Engineer: The target is a bacterial ACT domain protein, or possibly one domain of it. Its sequence is: MYKNQIRLTLLTQEGEFSVSGTVFNEDTPKIVEINHFEMDIEPKGRMILFRNNDTPGVIGHVGTTLAKYNINIADFRLGRYGKEALAVILVDDEVSNEVIKELSSIKACLAIKYVVL

The starting binder is a nanobody: QVQLQESGGGLVQAGGSLRLSCAASAASFIAFLMGWYRQAPGKERAAAAAAYVNGDTDAADSVKGRFTISRDNAKNTVYLQMNSLKPEDTAVYYCAAYDLFTDSYDYWGQGTQVTVSS

Predicted complex (target, then binder):
Amino acid sequence: MYKNQIRLTLLTQEGEFSVSGTVFNEDTPKIVEINHFEMDIEPKGRMILFRNNDTPGVIGHVGTTLAKYNINIADFRLGRYGKEALAVILVDDEVSNEVIKELSSIKACLAIKYVVL
Amino acid sequence: QVQLQESGGGLVQAGGSLRLSCAASAASFIAFLMGWYRQAPGKERAAAAAAYVNGDTDAADSVKGRFTISRDNAKNTVYLQMNSLKPEDTAVYYCAAYDLFTDSYDYWGQGTQVTVSS
Repeated sequence: MYKNQIRLTLLTQEGEFSVSGTVFNEDTPKIVEINHFEMDIEPKGRMILFRNNDTPGVIGHVGTTLAKYNINIADFRLGRYGKEALAVILVDDEVSNEVIKELSSIKACLAIKYVVL
Repeated sequence: QVQLQESGGGLVQAGGSLRLSCAASAASFIAFLMGWYRQAPGKERAAAAAAYVNGDTDAADSVKGRFTISRDNAKNTVYLQMNSLKPEDTAVYYCAAYDLFTDSYDYWGQGTQVTVSS
């Protein structure tokens, strides 16, 4: 449970993206909620937002796809709500449109968004 | 910004078929649940069908088995195949994009008229 939630407006290359956040330990901002999906992740860097139907093996498939393109995962968080999940994947490398389109073809994928903060 | 343009509406006899198309101008089409809504005269706008990026779909009970939504993510286009049309299907049909990361319908097309005659 987080004491103080504030609205964070993230400026991306494609516009604004708003989430709920907090200043954890008074020094470190964290994203604590995107829509109904609770999580705990620093709001910086290259992020893949992957909304999915929470079936077995889906996260492994994402990891394998990123590895195919030599993209290293720096951090990973999963939030669950109902029968869905939201994966937030921080990566060390630039993610091309080709990679995003291949991830979007994964059977479990409900929607995908790439943001650079 | 997302701009949506419907096409394919018109006059059709009961029992006939019609296919609506919606072209989207979007940098990130795959971030949206795409849907078709309709508004009959004197009624509220109501959901007809929706399609997720992976091709999973949902449809209102009143059109199940008759209407089929599909989407082409490569062409940024969504379709509504309407079969076995009835006079009560007469409505303005709207294409809509639901942003699954902000949980809102921020984008609507202008609408296309479908008229089903007896």

Where is the site?

Analyst: It covers several target strands, nearby loops and a helix. Numbering runs sequentially along each chain, with no antibody scheme. All structures and binding effects here are computed, and none has been tested experimentally.

Engineer: The first trial changes the binder's tyrosine 52 to isoleucine, in CDR2. The tyrosine rests on target Leu110. Any predicted benefit?

Analyst: None. It's a large liability. The variant has no reliable pose, so I can only infer that a branched side chain replaces the ring poorly.

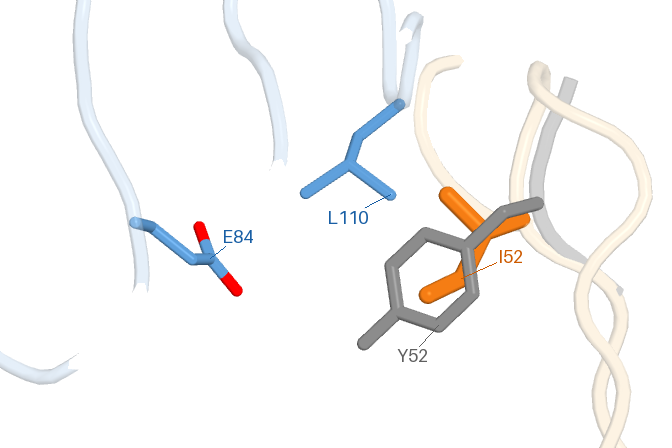
Tyrosine 52 to isoleucine, overlaid on the earlier pose near target Glu84 and Leu110, with the old side chain gray, the new orange and target residues blue. Each close-up shows one of several predicted models, with close polar atoms joined by dashes; the text counts only contacts that most of the models share.

Engineer: In CDR3, Phe101 nestles among target Phe17, Leu49, Arg51, Leu86, Ala111, Ile112 and Lys113. Does phenylalanine 101 to leucine improve the fit?

Analyst: No, predicted binding worsens, and the pose is uncertain. Leucine probably fills too little of this largely hydrophobic pocket.

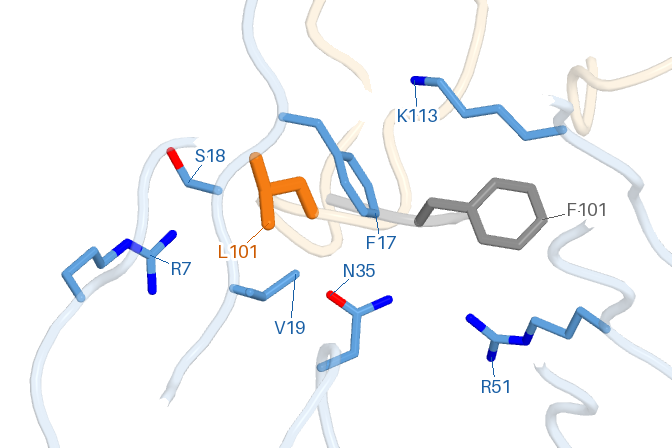
Phenylalanine 101 to leucine, overlaid on the earlier pose near target Phe17, Arg51 and Lys113.

Engineer: Now pair phenylalanine 101 to leucine with aspartate 99 to glutamate. Asp99 forms a salt bridge with target Lys113. Before I order the pair, does it hurt?

Analyst: Yes, modelled binding suffers, again without a dependable pose. Leucine alone is already harmful, so glutamate's own effect is unclear.

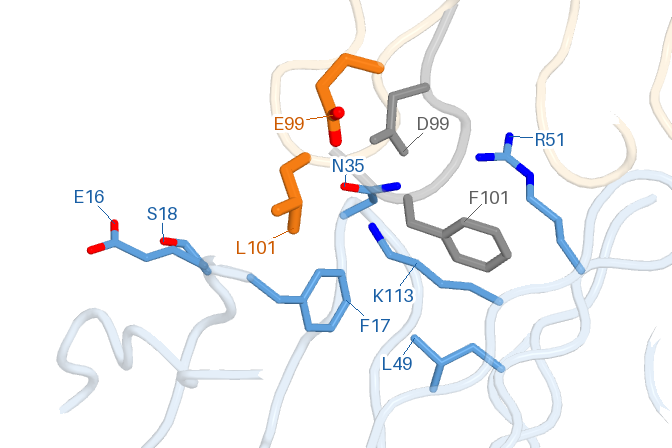
Phenylalanine 101 to leucine and aspartate 99 to glutamate, overlaid on the earlier pose near target Phe17, Arg51 and Lys113.

Engineer: What's your verdict on alanine 31 to leucine with tyrosine 52 to histidine? Ala31, in CDR1, grazes target Ala111, Ile112 and Lys113, while Tyr52 meets target Leu110.

Analyst: Very unfavourable; predicted binding drops sharply and no convincing pose emerges. Leucine may crowd the strand, or histidine may be too small or polar, but I can't separate them.

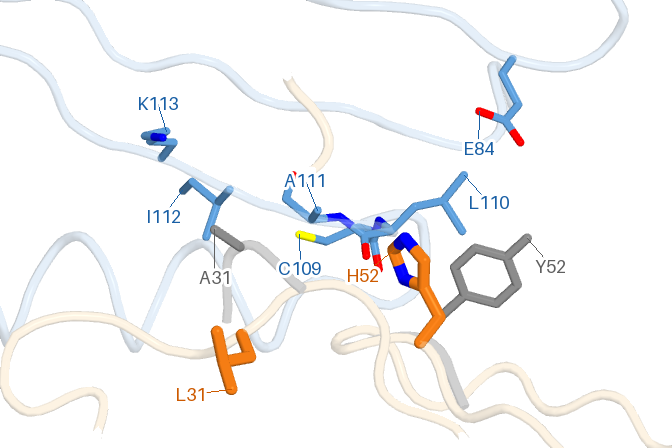
Alanine 31 to leucine and tyrosine 52 to histidine, overlaid on the earlier pose near target Leu110, Ile112 and Lys113.

Engineer: Claim: phenylalanine 101 to tryptophan, in the pocket by target Leu49 and Leu86, beats the baseline. Agree?

Analyst: Disagree; it's predicted to bind far worse, with no trustworthy pose. Since leucine also loses, the pocket seems suited to phenylalanine's size and shape.

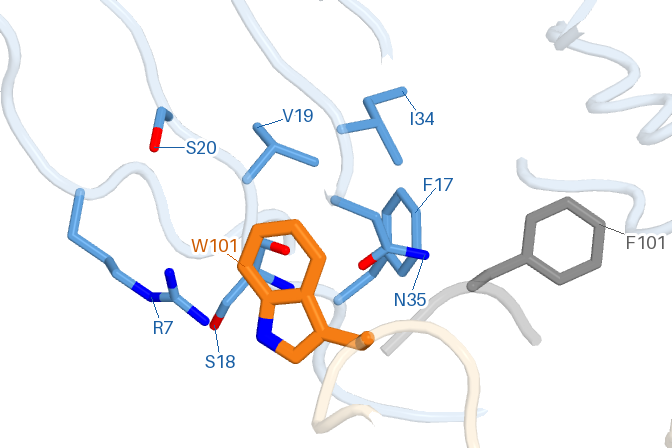
Phenylalanine 101 to tryptophan, overlaid on the earlier pose near target Phe17, Val19 and Ile34.

Engineer: Val53 lies against target Cys109, Leu110 and Ala111, with a backbone hydrogen bond to Leu110. Any benefit from valine 53 to asparagine?

Analyst: None, a large predicted loss. The pose is unresolved, but a polar amide likely suits this nonpolar patch badly.

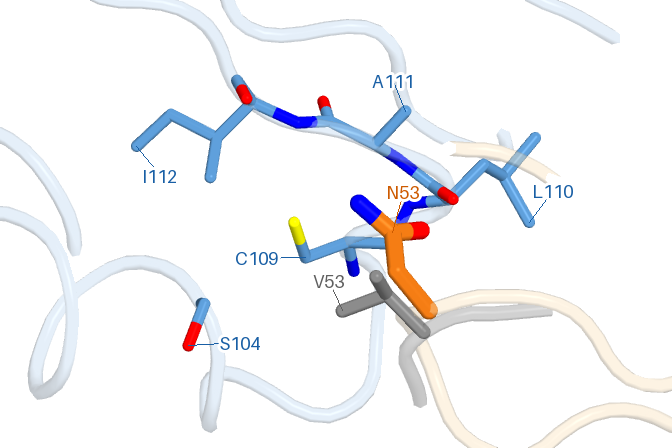
Valine 53 to asparagine, overlaid on the earlier pose near target Cys109, Leu110 and Ala111.

Engineer: Does tyrosine 52 to valine improve complementarity where the ring meets target Leu110?

Analyst: No, computed binding worsens, though less than with isoleucine. With the pose uncertain, that difference is unexplained. Both results suggest that hydrophobicity alone can't replace the tyrosine.

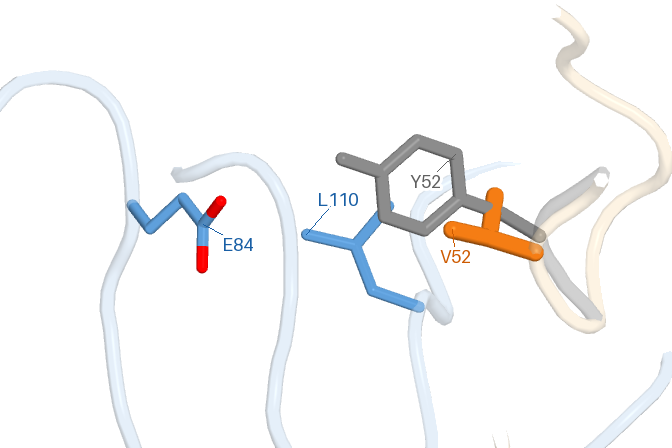
Tyrosine 52 to valine, near target Glu84 and Leu110.

Engineer: Ile30 contacts target Ile100, Ser104 and Ile112, and makes a backbone hydrogen bond with Ile112. Would ordering isoleucine 30 to leucine cost me binding?

Analyst: No, it's predicted to help greatly, and becomes the baseline. Leu30 loses the contact with target Ile100 but keeps the rest, and binder Ala31 gains a backbone hydrogen bond to Ile112. Moving the branch away from the backbone may let CDR1 settle against the strand.

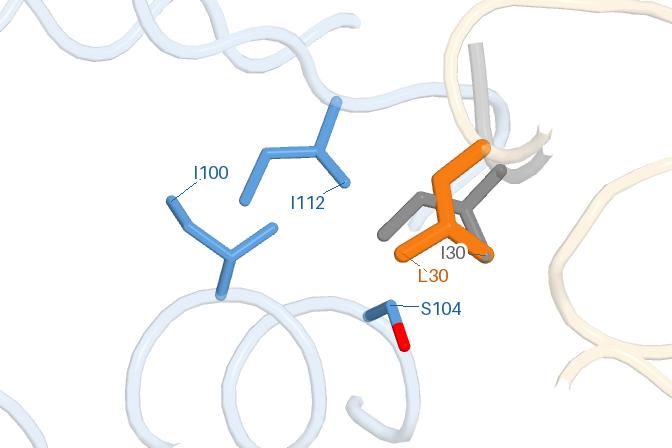
Isoleucine 30 to leucine, near target Ile100, Ser104 and Ile112.

Engineer: How do you judge leucine 30 to serine, at that contact with target Ser104 and Ile112?

Analyst: Unfavourable; predicted binding goes down. The pose shifts, and serine only brushes target Lys101 and Ser104. Despite some new packing elsewhere, binder residues 30 and 31 lose their backbone bonds to Ile112, and binder Leu100 loses its bond to target Arg51. Leucine's bulk probably anchors the loop.

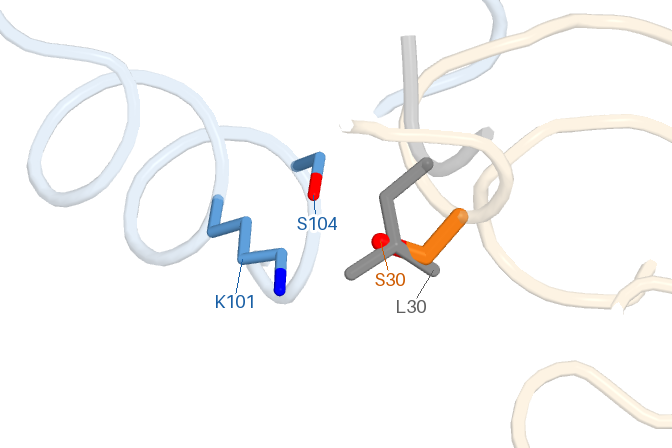
Leucine 30 to serine, with the old binder overlaid on the new pose near target Lys101 and Ser104.

Engineer: Asp56 only just reaches target Asn53. Claim: aspartate 56 to glutamate makes a better binder.

Analyst: Disagree; it's predicted to be about equal, so it isn't kept. The longer side chain hydrogen-bonds to Asn53, but that may barely repay the loss of bonds to water.

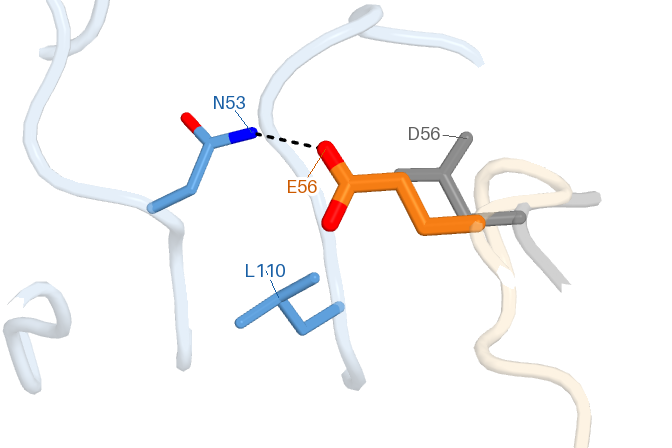
Aspartate 56 to glutamate, near target Asn53 and Leu110.

Engineer: Asp103 skims target Asn35. Anything to gain from aspartate 103 to lysine?

Analyst: No, it's a predicted liability. Lysine makes only glancing contact with target Glu16, Asn35 and His36, although binder Phe101 gains a backbone bond to Asn35. Those contacts don't explain the loss; a positive charge may sit badly near the target's arginines.

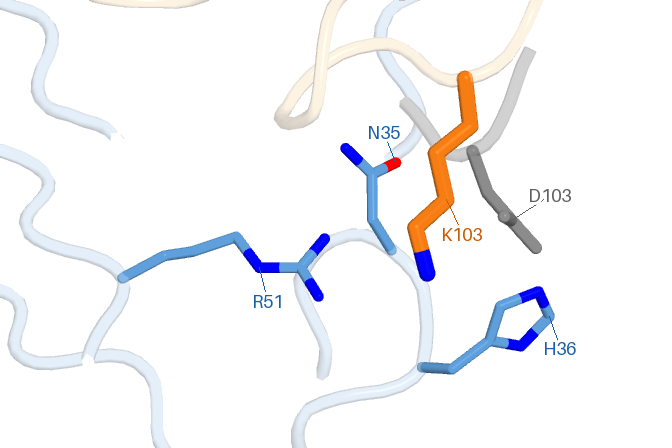
Aspartate 103 to lysine, near target Asn35, His36 and Arg51.

Engineer: Do alanine 31 to valine and aspartate 99 to asparagine together improve the interface? Ala31 bonds to the backbone of target Ile112 and leans on Lys113, which Asp99 now touches only lightly.

Analyst: No, modelled binding worsens greatly. Val31 still meets Lys113 but loses the backbone bond, and Asn99 has no lasting contact. Extra bulk, lost charge or both could be responsible.

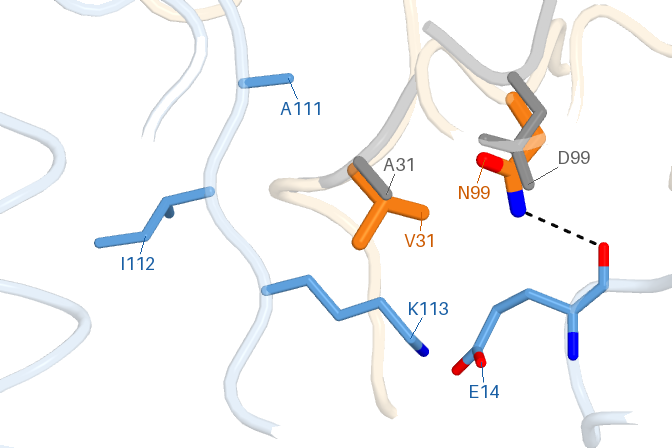
Alanine 31 to valine and aspartate 99 to asparagine, near target Ile112 and Lys113.

Engineer: Asp58 has no persistent contact with the target. Before aspartate 58 to threonine goes on the order sheet, does it hurt?

Analyst: No, it actually helps in the prediction, and joins the baseline. Threonine makes no lasting contact either, so the interface offers no explanation. Its preference for strands might steady the base of CDR2.

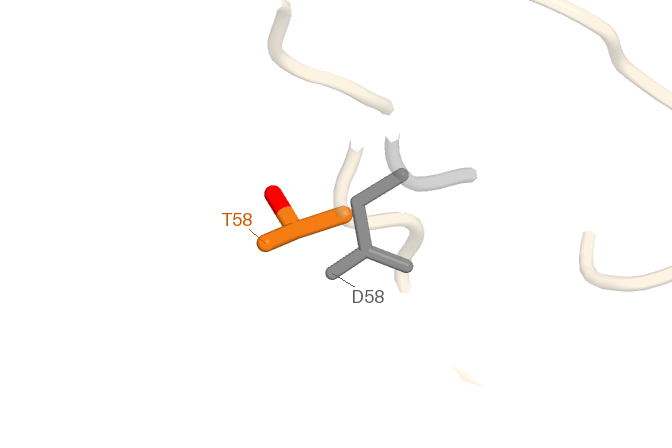
Aspartate 58 to threonine, with no target residue close enough to draw.

Engineer: Thr102 sits against target Phe17. Your verdict on threonine 102 to valine?

Analyst: Neutral; predicted binding is flat, and threonine stays. Valine lightly touches target Glu16, Phe17, Ser18 and Lys113. The two are similar in shape, so the hydroxyl seems dispensable.

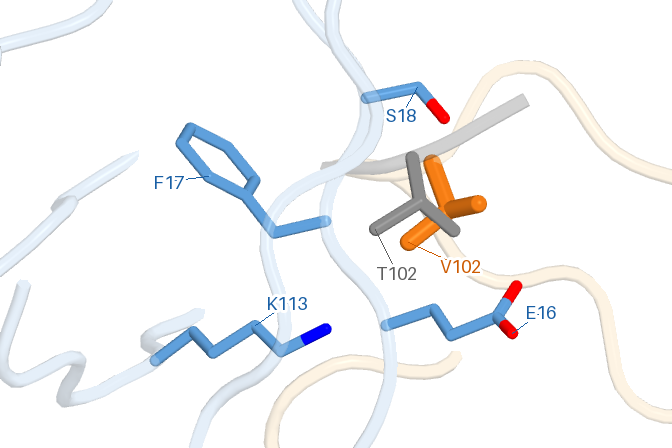
Threonine 102 to valine, near target Glu16, Phe17, Ser18 and Lys113.

Engineer: Leu100 contacts target Arg51 and Ala111, and its backbone hydrogen-bonds to Asn35 and Arg51. Claim: leucine 100 to phenylalanine outdoes the baseline.

Analyst: Disagree; it's expected to bind worse. The ring reaches target Leu110, but the Asn35 bond goes, as does binder Val53's backbone bond to Leu110. New CDR2 contacts, including a salt bridge from Asp56 to target Lys107, don't compensate. The ring probably nudges CDR2 out of position.

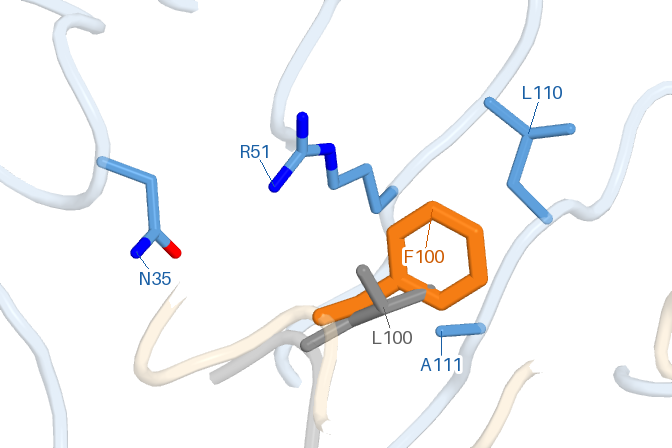
Leucine 100 to phenylalanine, near target Asn35, Arg51, Leu110 and Ala111.

Engineer: In this baseline, Leu30 contacts target Lys101, Ser104 and Ile112. Any benefit from changing leucine 30 to isoleucine again?

Analyst: None, a large predicted loss. Ile30 keeps its backbone bond to Ile112 and trades Lys101 for target Ile100, while binder Ala31 loses contact with target Lys113. Leucine wins in both backgrounds, which points to shape, since the two are the same size.

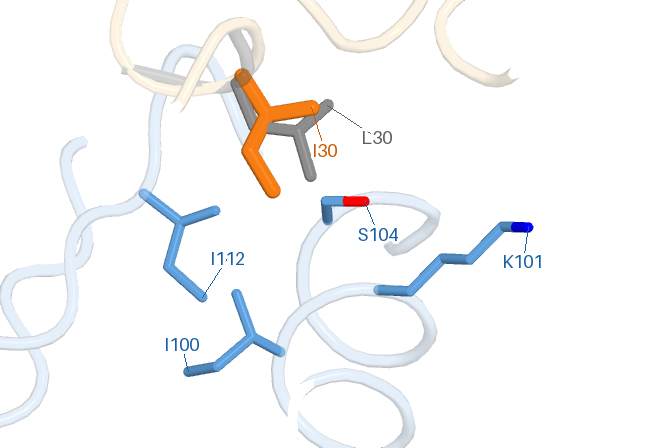
Leucine 30 to isoleucine, near target Ile100, Lys101, Ser104 and Ile112.

Engineer: Does aspartate 56 to glutamate with tyrosine 98 to lysine improve the interface? Asp56 grazes target Asn53 and Leu110, and Tyr98 has no stable target contact.

Analyst: Yes, predicted binding improves, and both are kept. Glu56 hydrogen-bonds to Asn53, while Lys98 makes no lasting contact. Glutamate alone was neutral on an earlier baseline, but lysine never appears alone, so neither can take the credit.

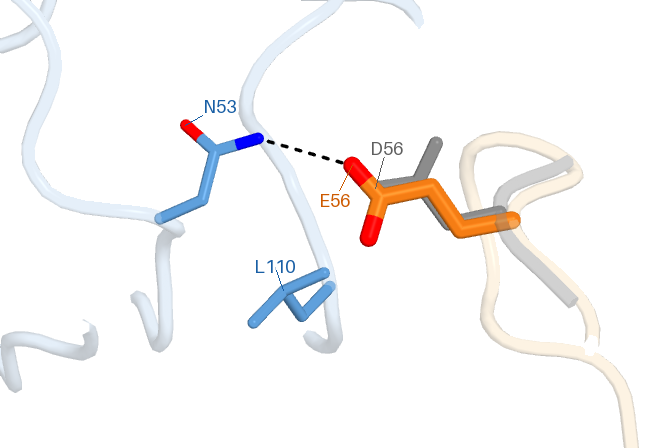
Aspartate 56 to glutamate, near target Asn53 and Leu110.

Engineer: Which design comes out best overall?

Analyst: That one, carrying Leu30, Glu56, Thr58 and Lys98. It's predicted to bind far better than the start, with a confidently modelled interface: QVQLQESGGGLVQAGGSLRLSCAASAASFLAFLMGWYRQAPGKERAAAAAAYVNGETTAADSVKGRFTISRDNAKNTVYLQMNSLKPEDTAVYYCAAKDLFTDSYDYWGQGTQVTVSS

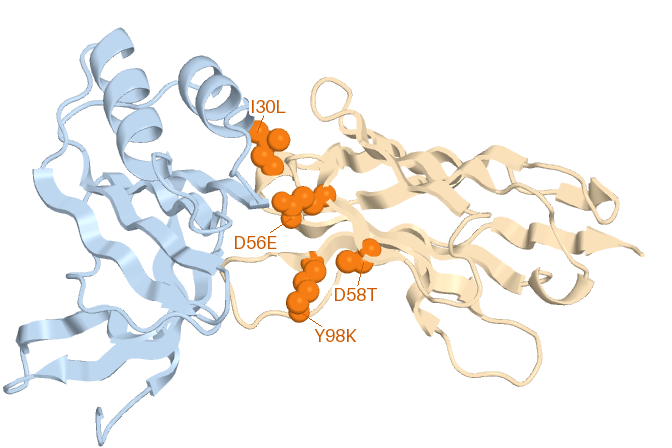
The final complex, with the target pale blue, the binder pale orange and side chains that differ from the start as orange spheres.

Engineer: So what does this target want?

Analyst: The predictions favor backbone pairing along target Cys109 to Ile112, supplied by binder Leu30, Ala31, Val53 and Asn54. Around it, they favor leucine at binder position 30, tyrosine at 52, nonpolar valine at 53, leucine at 100 and phenylalanine in the pocket at 101. Small alanine looks safest at 31, though it only changes in pairs.

In the final model, binder Asp99 and Asp103 form salt bridges with target Lys113 and Arg7, which argues for keeping both acidic. Threonine is favored at 58, as is Glu56 together with Lys98, while 102 accepts threonine or valine.

The predictions disfavor isoleucine or serine at 30, branched aliphatic residues at 52, asparagine at 53, phenylalanine at 100, leucine or tryptophan at 101, and lysine at 103.